Student: The target is a ferredoxin from Nanoarchaeota: MSKYFIDIDYNKCINCLACYLIDKDDFDIVNNRIKIKNRFISDDKSINNVKKASEACPVNAIYYEEIS
The starting antibody Fv is: VH: EVQLQQSGPELVKPGASVKMSCKASGYDFILYAIHWNKQSHGKSLEWIGYILALGGITGYNHKFKGKATLTVDKSSSTAYMDVRTLTSEDSAVYYCGRMNPPYSNYWGQGTTLTVSS VL: DVLMTQTPLSLPVSLGDQASISCRSSQTLSRGLHRNNLEWYLQKPGQSPKLLIYKVKNRYSGVPDRFSGSGSGTDFTLKISRVEAEDLGVYYCFQTVSKEYTFGGGTKLEIK

The predicted pose of the binder on its target:
């Protein structure tokens, strides 16, 4: 069972919200700003959805790394 | 199946402008940026910039700001690039693409622009 | 601007040879959360570039395992263990670590 760490590079992020629209289960909007709900995920659905959201990021600001 | 179909070759005179297109199919056009790249004959590729239809957001390589303008038509899932004040140095093949790995790397077939007097 | 310098410019080989292509960046690509966003593309004659390697060492879907990438910081390498005719063309490295993306100058893999 794979575990992933997820983060956002807010210096690169343009707050376009594409990642939220693709993956509302793992991203949230707080005070009109994109936020990660859980920085550590291990379920296959969330992992796949975060990867899809990362593909939509025009500035490559979404980071994920397999940690186990 | 994701496809990016680019408009045909262009032969234009110096000083004119040209607008080329990139029609997307097989995915949600609104949510994925289209990137543009230039390849002059015998030279490397240069990244021009991107456009995201969601919000109409663009980012440009500073070398192309004021030279290239990126737009979209959401209803036809088509991205456009307008290149102004053409010189012979603008002669190149121009590619559109989705370039955000690991799952999303698709390129159009290229549009050849020839600027000749 | 992040300058990407490839060597050699031309790499003549015989089929079945091992090939090694170098890419050096003017700034470290190991910064921040977007670290190691270094890609390799192959452009065959008359075709669009095709992604081979992303994040230094990961093969894109459908890329044979004879292609491998390595490196960190400013120095990166693409290796082809046994060159086949379909591998001939121009190889480009590409960084997306900075806000403005840059390609290397290219390395032409060609028959001796």
């Amino acid at each position: 069972m794979s575990k992933y760490f997820i983060d956002i590079d807010y210096n690169k992020c343009i707050n376009c919200l594409a990642c939220y629209l693709i993956d509302k289960d793992d991203f949230d909007i707080v005070n009109n700003r994109i936020k990660i709900k859980n920085r550590f995920i291990s379920d296959d659905k969330s992992i796949n959805n975060v990867k899809k959201a990362s593909e939509a990021c025009p500035v490559n600001a979404i980071y994920y790394e397999e940690i186990s | 199946e994701v496809q990016l179909q680019q408009s045909g070759p262009e032969l234009v005179k110096p000083g004119a402008s040209v607008k080329m297109s990139c029609k997307a199919s097989g995915y949600d056009f609104i949510l994925y940026a289209i990137h543009w790249n230039k390849q002059s004959h015998g030279k490397s590729l240069e990244w021009i910039g991107y456009i995201l239809a969601l919000g109409g957001i663009t980012g440009y390589n500073h070398k192309f700001k004021g030279k290239a303008t990126l737009t979209v038509d959401k209803s036809s899932s088509t991205a456009y690039m307008d290149v102004r004040t053409l010189t012979s140095e603008d002669s190149a093949v121009y590619y559109c693409g989705r370039m955000n790995p690991p799952y999303s790397n698709y390129w159009g077939q290229g549009t050849t622009l020839t600027v000749s007097s | 601007d992040v300058l990407m310098t490839q060597t050699p410019l031309s790499l003549p080989v015989s089929l079945g040879d091992q090939a090694s292509i170098s890419c050096r960046s003017s700034q470290t690509l190991s910064r921040g959360l977007h670290r190691n966003n270094l890609e390799w593309y192959l452009q065959k004659p008359g075709q669009s570039p095709k992604l081979l390697i992303y994040k230094v060492k990961n093969r894109y879907s459908g890329v044979p395992d004879r292609f491998s990438g390595s490196g960190s910081g400013t120095d990166f390498t693409l290796k082809i263990s046994r060159v086949e005719a379909e591998d001939l063309g121009v190889y480009y490295c590409f960084q997306t670590v900075s806000k403005e993306y840059t390609f290397g100058g290219g390395t032409k893999l060609e028959i001796k």
How does it sit?

Tutor: All structures and outcomes here come from evaluating computed interfaces, not from measurement. Numbering is sequential along each chain; H: and L: mark heavy and light chains, and target residues have no prefix.

H:Leu31, H:Leu52, H:Leu54 and H:Ile57 cover a nonpolar patch of Ile14, Cys16, Ala18, Leu21 and Ile22. H:Ala33 and H:Tyr50 meet Pro58, while CDR-H3 lies against Glu55. CDR-L1 reaches Asp7, Asp9, Tyr63 and Glu65, and CDR-L3 hydrogen-bonds to Lys12, Pro58 and Asn60.

Student: What does H:Tyr50His with L:His34Val do?

Tutor: Predicted affinity is far lower. H:Tyr50 rests on Pro58 and Val59, and L:His34 hydrogen-bonds to Asp9. Smaller replacements may forfeit both interactions, but the mutant has no reliable pose, and neither mutation is isolated.

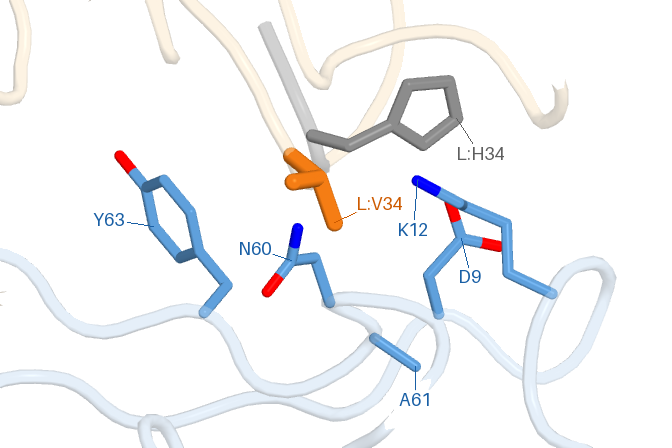
L:His34Val near Asp9 and Tyr63, with the old side chain gray, the new orange and target residues blue. Dashes in these pictures mark polar contacts in a single prediction; only those that persist from model to model count as bonds in the text.

Student: And H:Tyr103Asn?

Tutor: The predicted effect is neutral, so tyrosine stays. Packing against Lys51 and Glu55 gives way to a hydrogen bond with Glu55, while L:Tyr101 loses its bond to the Pro58 backbone. These changes may cancel.

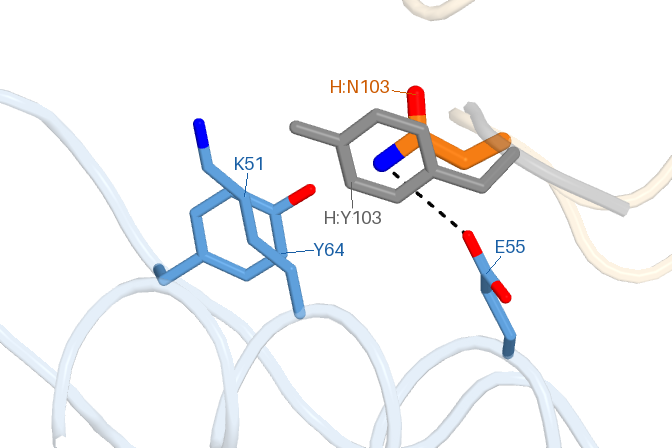
H:Tyr103Asn beside Lys51, Glu55 and Tyr64.

Student: What about H:Leu54Met?

Tutor: It is predicted to bind worse. Leucine sits against Ala18 and Leu21, and the more flexible methionine may fit them less snugly, though its placement is uncertain.

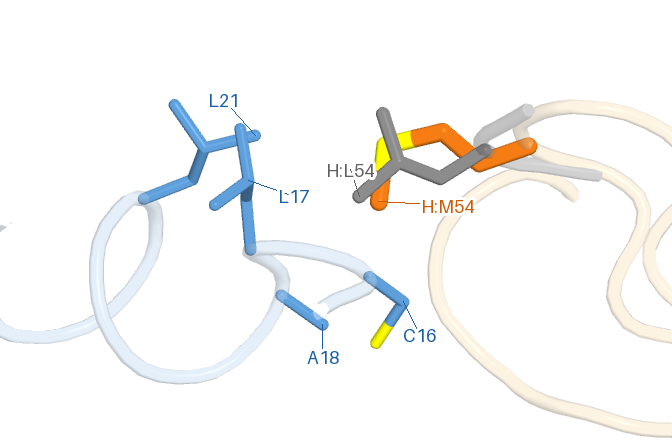
H:Leu54Met near Ala18 and Leu21.

Student: How does H:Leu31Phe with L:Lys99Leu fare?

Tutor: Predicted affinity is about unchanged, and neither is kept. Phenylalanine retains Ile22 but loses Leu21, while L:Leu99 meets Lys12 where lysine only grazes Asn11. Hydrogen bonds trade too: H:Tyr103 gains one to Tyr64, and L:Thr96 loses one to Asn60.

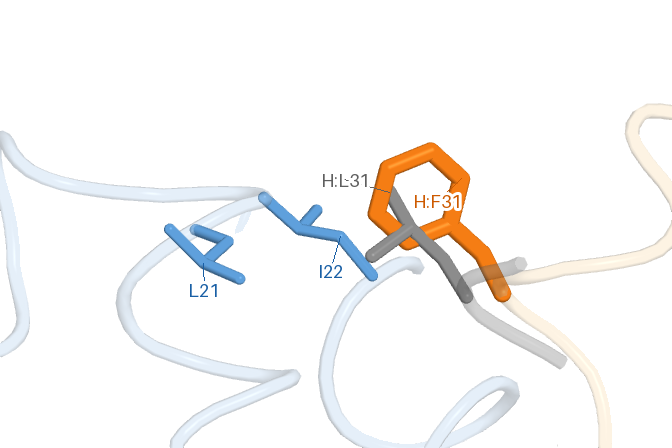
H:Leu31Phe beside Leu21 and Ile22.

Student: And H:Pro101His with L:His34Phe?

Tutor: This mutant is predicted to bind better and becomes the running best. H:His101 touches Glu55, whereas proline has no steady contact. L:Phe34 gives up histidine's hydrogen bond to Asp9 but spreads across Asp7, Ile8, Asp9 and Tyr63, and L:Arg31 gains a salt bridge to Asp9. Broader packing may outweigh the backbone bonds lost at Glu55 and Lys12, but neither mutation can be credited alone.

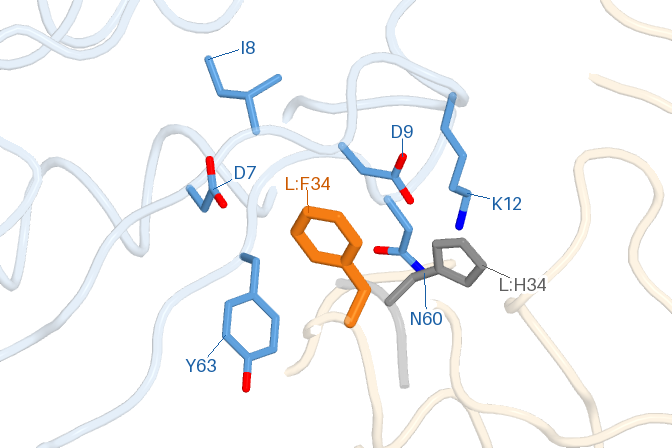
L:His34Phe with Asp7, Ile8, Asp9 and Tyr63.

Student: What happens with L:Thr96Arg?

Tutor: The predicted effect is strongly negative. Threonine hydrogen-bonds to Asn60 and, through its backbone, to Lys12. Long, charged arginine may not fit there, although no dependable structure emerges to show it.

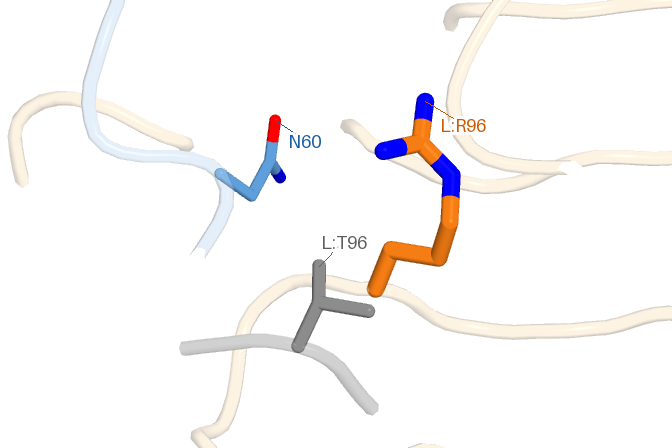
L:Thr96Arg near Asn60.

Student: What about L:Val97Tyr?

Tutor: Predicted affinity is higher, so it joins the running best. Valine only brushes Lys12, whereas tyrosine bonds to it through its own backbone. L:Asn37 and the L:Thr96 backbone also gain hydrogen bonds to Asn60, suggesting that the ring helps indirectly by settling the loop.

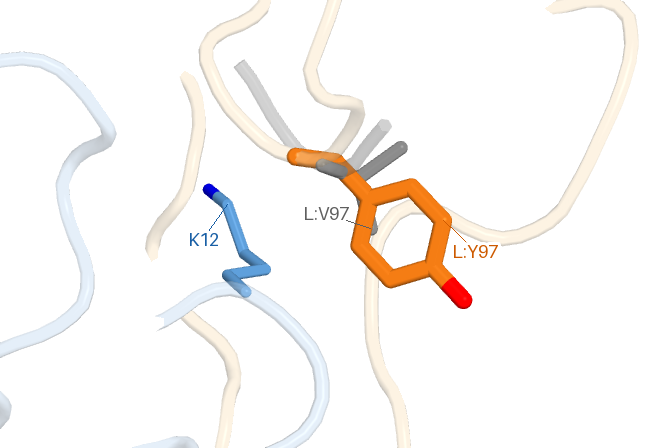
L:Val97Tyr beside Lys12.

Student: And H:Tyr50Lys?

Tutor: It is far inferior by the score and cannot be placed with confidence. A flexible, charged chain is probably a poor substitute for a ring covering nonpolar Pro58 and Val59.

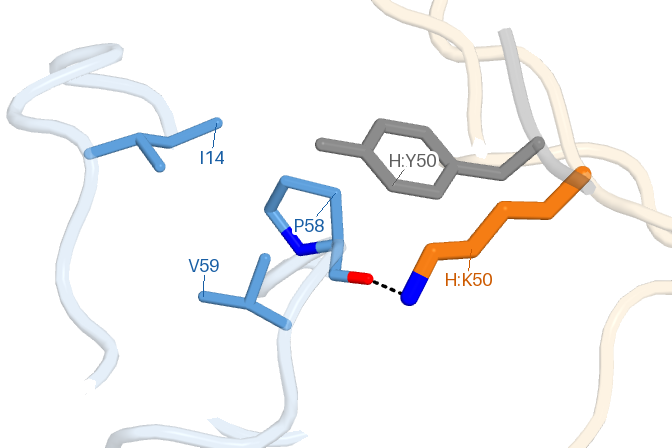
H:Tyr50Lys near Ile14, Pro58 and Val59.

Student: How about H:Tyr50Ser with L:Phe34Val?

Tutor: The pair is predicted to bind far worse. It removes one ring from Pro58 and Val59 and another from the surface around Ile8 and Tyr63. Lost packing is a plausible cause, but the pose is unresolved and each mutation's share unknown.

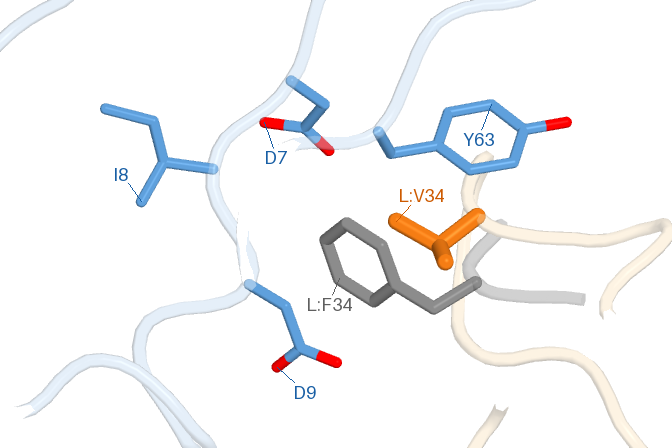
L:Phe34Val with Asp7, Ile8, Asp9 and Tyr63.

Student: What does L:Arg31Phe do?

Tutor: It is about level by the score, and arginine stays. The Asp9 salt bridge disappears, but the new ring lies on Asp7, Ile8, Asp9 and Tyr63, while L:Phe34 shifts toward Phe5, Tyr64 and Glu65. Added packing may repay the lost charge pair.

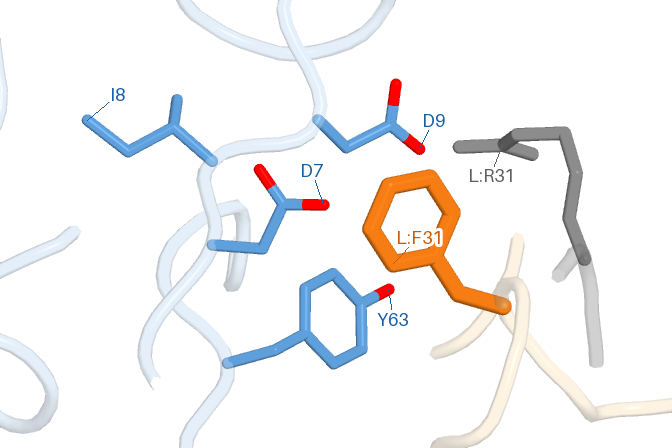
L:Arg31Phe near Asp9 and Tyr63, with the old binder laid onto the new pose.

Student: And H:Leu52Phe?

Tutor: Predicted affinity is much lower. Phenylalanine adds Ala18 and Pro58 to leucine's contact with Cys16, but H:Leu54 loses Ala18 and Leu21, and H:Leu31 loses Ile22. The larger ring seems to lift its neighbours off the patch.

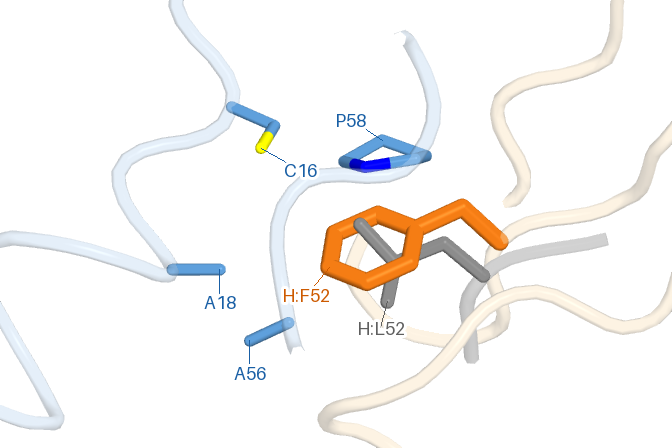
H:Leu52Phe with Cys16, Ala18 and Pro58.

Student: How does H:Tyr32His fare?

Tutor: It is predicted to bind about as well and is not kept. Tyrosine touches Ile22, Glu55 and Ala56, the smaller histidine only Ala56. New contacts with Glu55 from H:Asn100 and H:Ser104 may compensate.

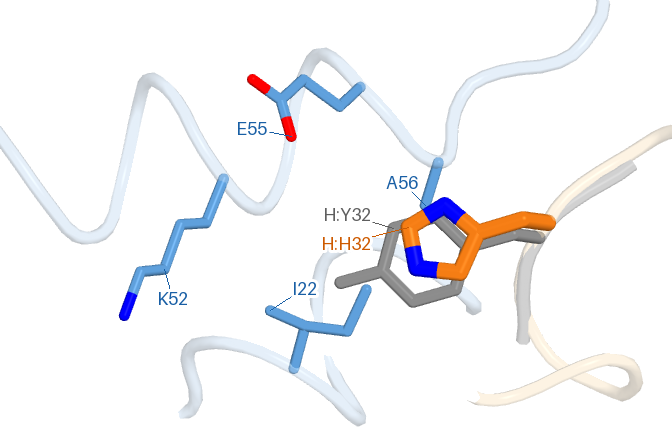
H:Tyr32His near Ile22, Glu55 and Ala56.

Student: What about H:Ala33Pro?

Tutor: The predicted effect is strongly positive, making this the running best. Proline keeps alanine's contact with Pro58 and adds Ala56, while the H:Ser104 backbone gains a hydrogen bond to Glu55. Its compact ring probably fills a small nonpolar space and may stiffen the loop.

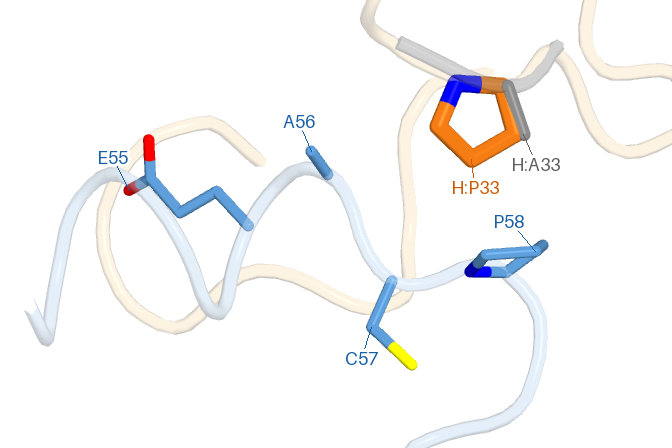
H:Ala33Pro beside Ala56 and Pro58.

Student: And H:Leu54Ile?

Tutor: Predicted affinity is lower. Isoleucine loses Ala18 and scarcely reaches Leu21. Together with the methionine result, this suggests that leucine's shape matters beyond its hydrophobicity.

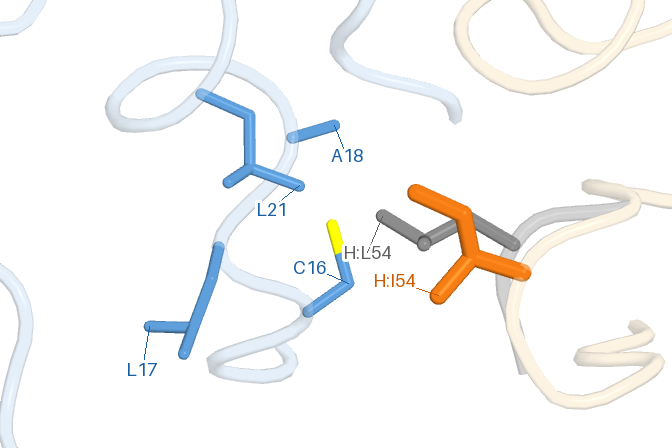
H:Leu54Ile near Ala18 and Leu21.

Student: What happens with H:Tyr103Arg and L:Thr96His?

Tutor: This mutant is far inferior by the score. Arginine replaces tyrosine's packing and backbone bond at Glu55 with a salt bridge, and touches Lys51. Histidine rests against Asn60 without threonine's hydrogen bonds to it. H:Ser104 and L:Asn37 also lose bonds, so the disruption may outweigh the new charge pair.

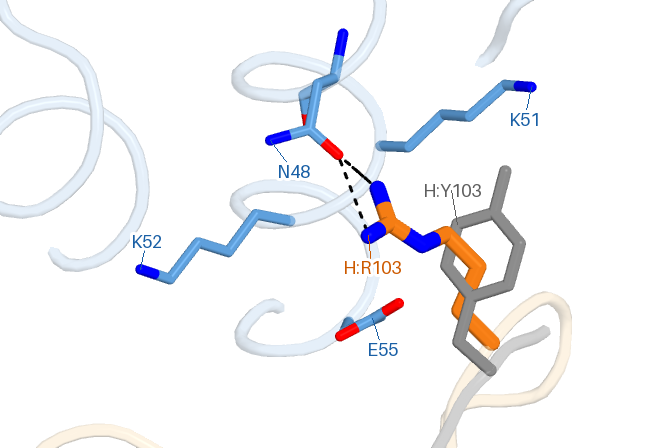
H:Tyr103Arg with Lys51 and Glu55.

Student: And L:Arg31Tyr with L:Thr96His?

Tutor: Predicted affinity is again far lower. Tyrosine touches Asp9 without arginine's salt bridge. Histidine keeps a hydrogen bond to Asn60 but loses the backbone one, and H:Ser104 loses its bonds to Glu55. L:Thr96His is a suspect in both pairs, though it is not isolated.

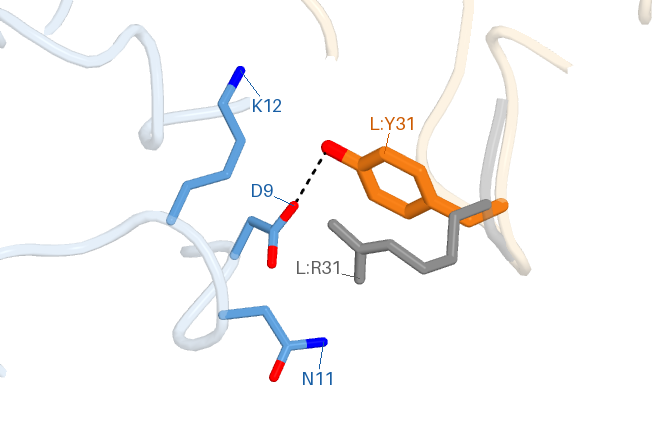
L:Arg31Tyr near Asp9, Asn11 and Lys12.

Student: What does H:His101Lys do?

Tutor: The predicted effect is neutral, so histidine remains. In the running best it only skims Ser54 and Glu55, and lysine is similarly loose, forming no salt bridge despite the nearby acid.

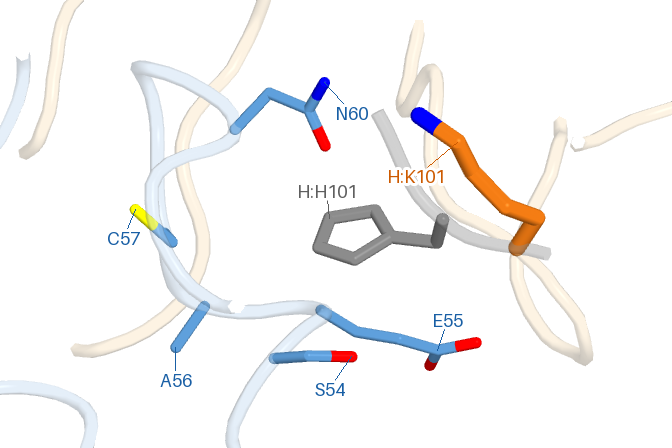
H:His101Lys near Ser54, Glu55 and Asn60.

Student: How about L:Arg31Ile?

Tutor: It is predicted to bind worse. The Asp9 salt bridge and Asn11 contact go, and isoleucine merely grazes Asp9 and Tyr63. Unlike phenylalanine, it apparently offers too little packing in exchange.

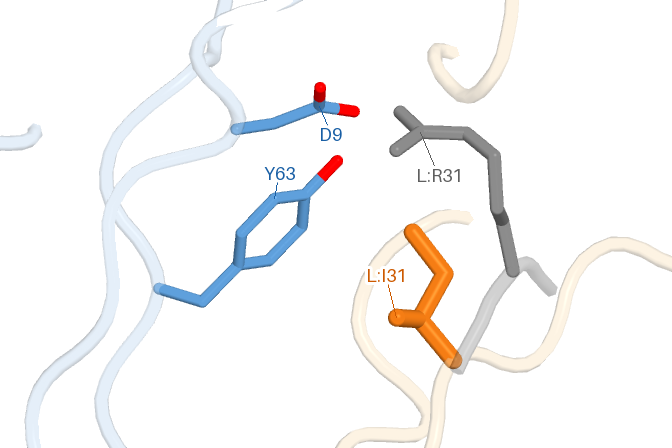
L:Arg31Ile near Asp9 and Tyr63, with the old binder laid onto the new pose.

Student: Which design is best overall?

Tutor: The one carrying H:Ala33Pro, H:Pro101His, L:His34Phe and L:Val97Tyr. It is predicted to bind far better than the start, with a confidently modelled interface. Its sequence is: VH: EVQLQQSGPELVKPGASVKMSCKASGYDFILYPIHWNKQSHGKSLEWIGYILALGGITGYNHKFKGKATLTVDKSSSTAYMDVRTLTSEDSAVYYCGRMNHPYSNYWGQGTTLTVSS VL: DVLMTQTPLSLPVSLGDQASISCRSSQTLSRGLFRNNLEWYLQKPGQSPKLLIYKVKNRYSGVPDRFSGSGSGTDFTLKISRVEAEDLGVYYCFQTYSKEYTFGGGTKLEIK

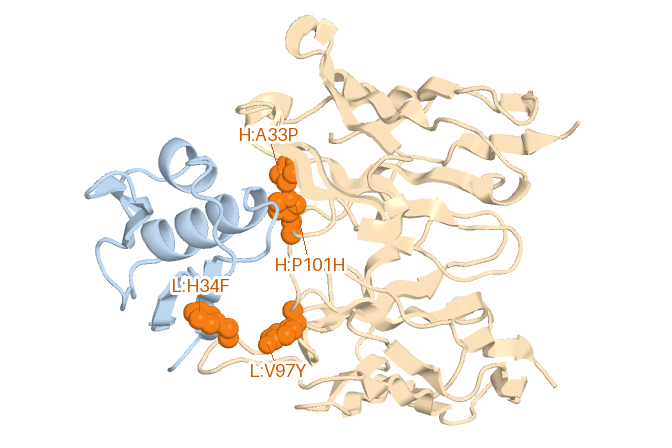
The final complex, with the target pale blue, the binder pale orange and changed side chains as orange spheres.

Student: What does this target want from a binder?

Tutor: The predictions favor closely fitted nonpolar side chains on the heavy chain: H:Pro33 against Ala56 and Pro58, aromatic H:Tyr50 over Pro58 and Val59, and H:Leu52 and H:Leu54 on Cys16, Ala18 and Leu21. On the light chain they favor small, polar L:Thr96 at Asn60, L:Tyr97 with its backbone at Lys12, and either L:Arg31 or a well-packed phenylalanine at Asp9. L:Phe34 appears to suit the surface around Tyr63, though its gain comes paired with H:His101.

H:Tyr32, H:His101 and H:Tyr103 each tolerate a polar replacement. The predictions argue against losing the H:Tyr50 ring, enlarging H:Leu52 or L:Thr96, reshaping H:Leu54, or giving up the Asp9 salt bridge without packing to replace it.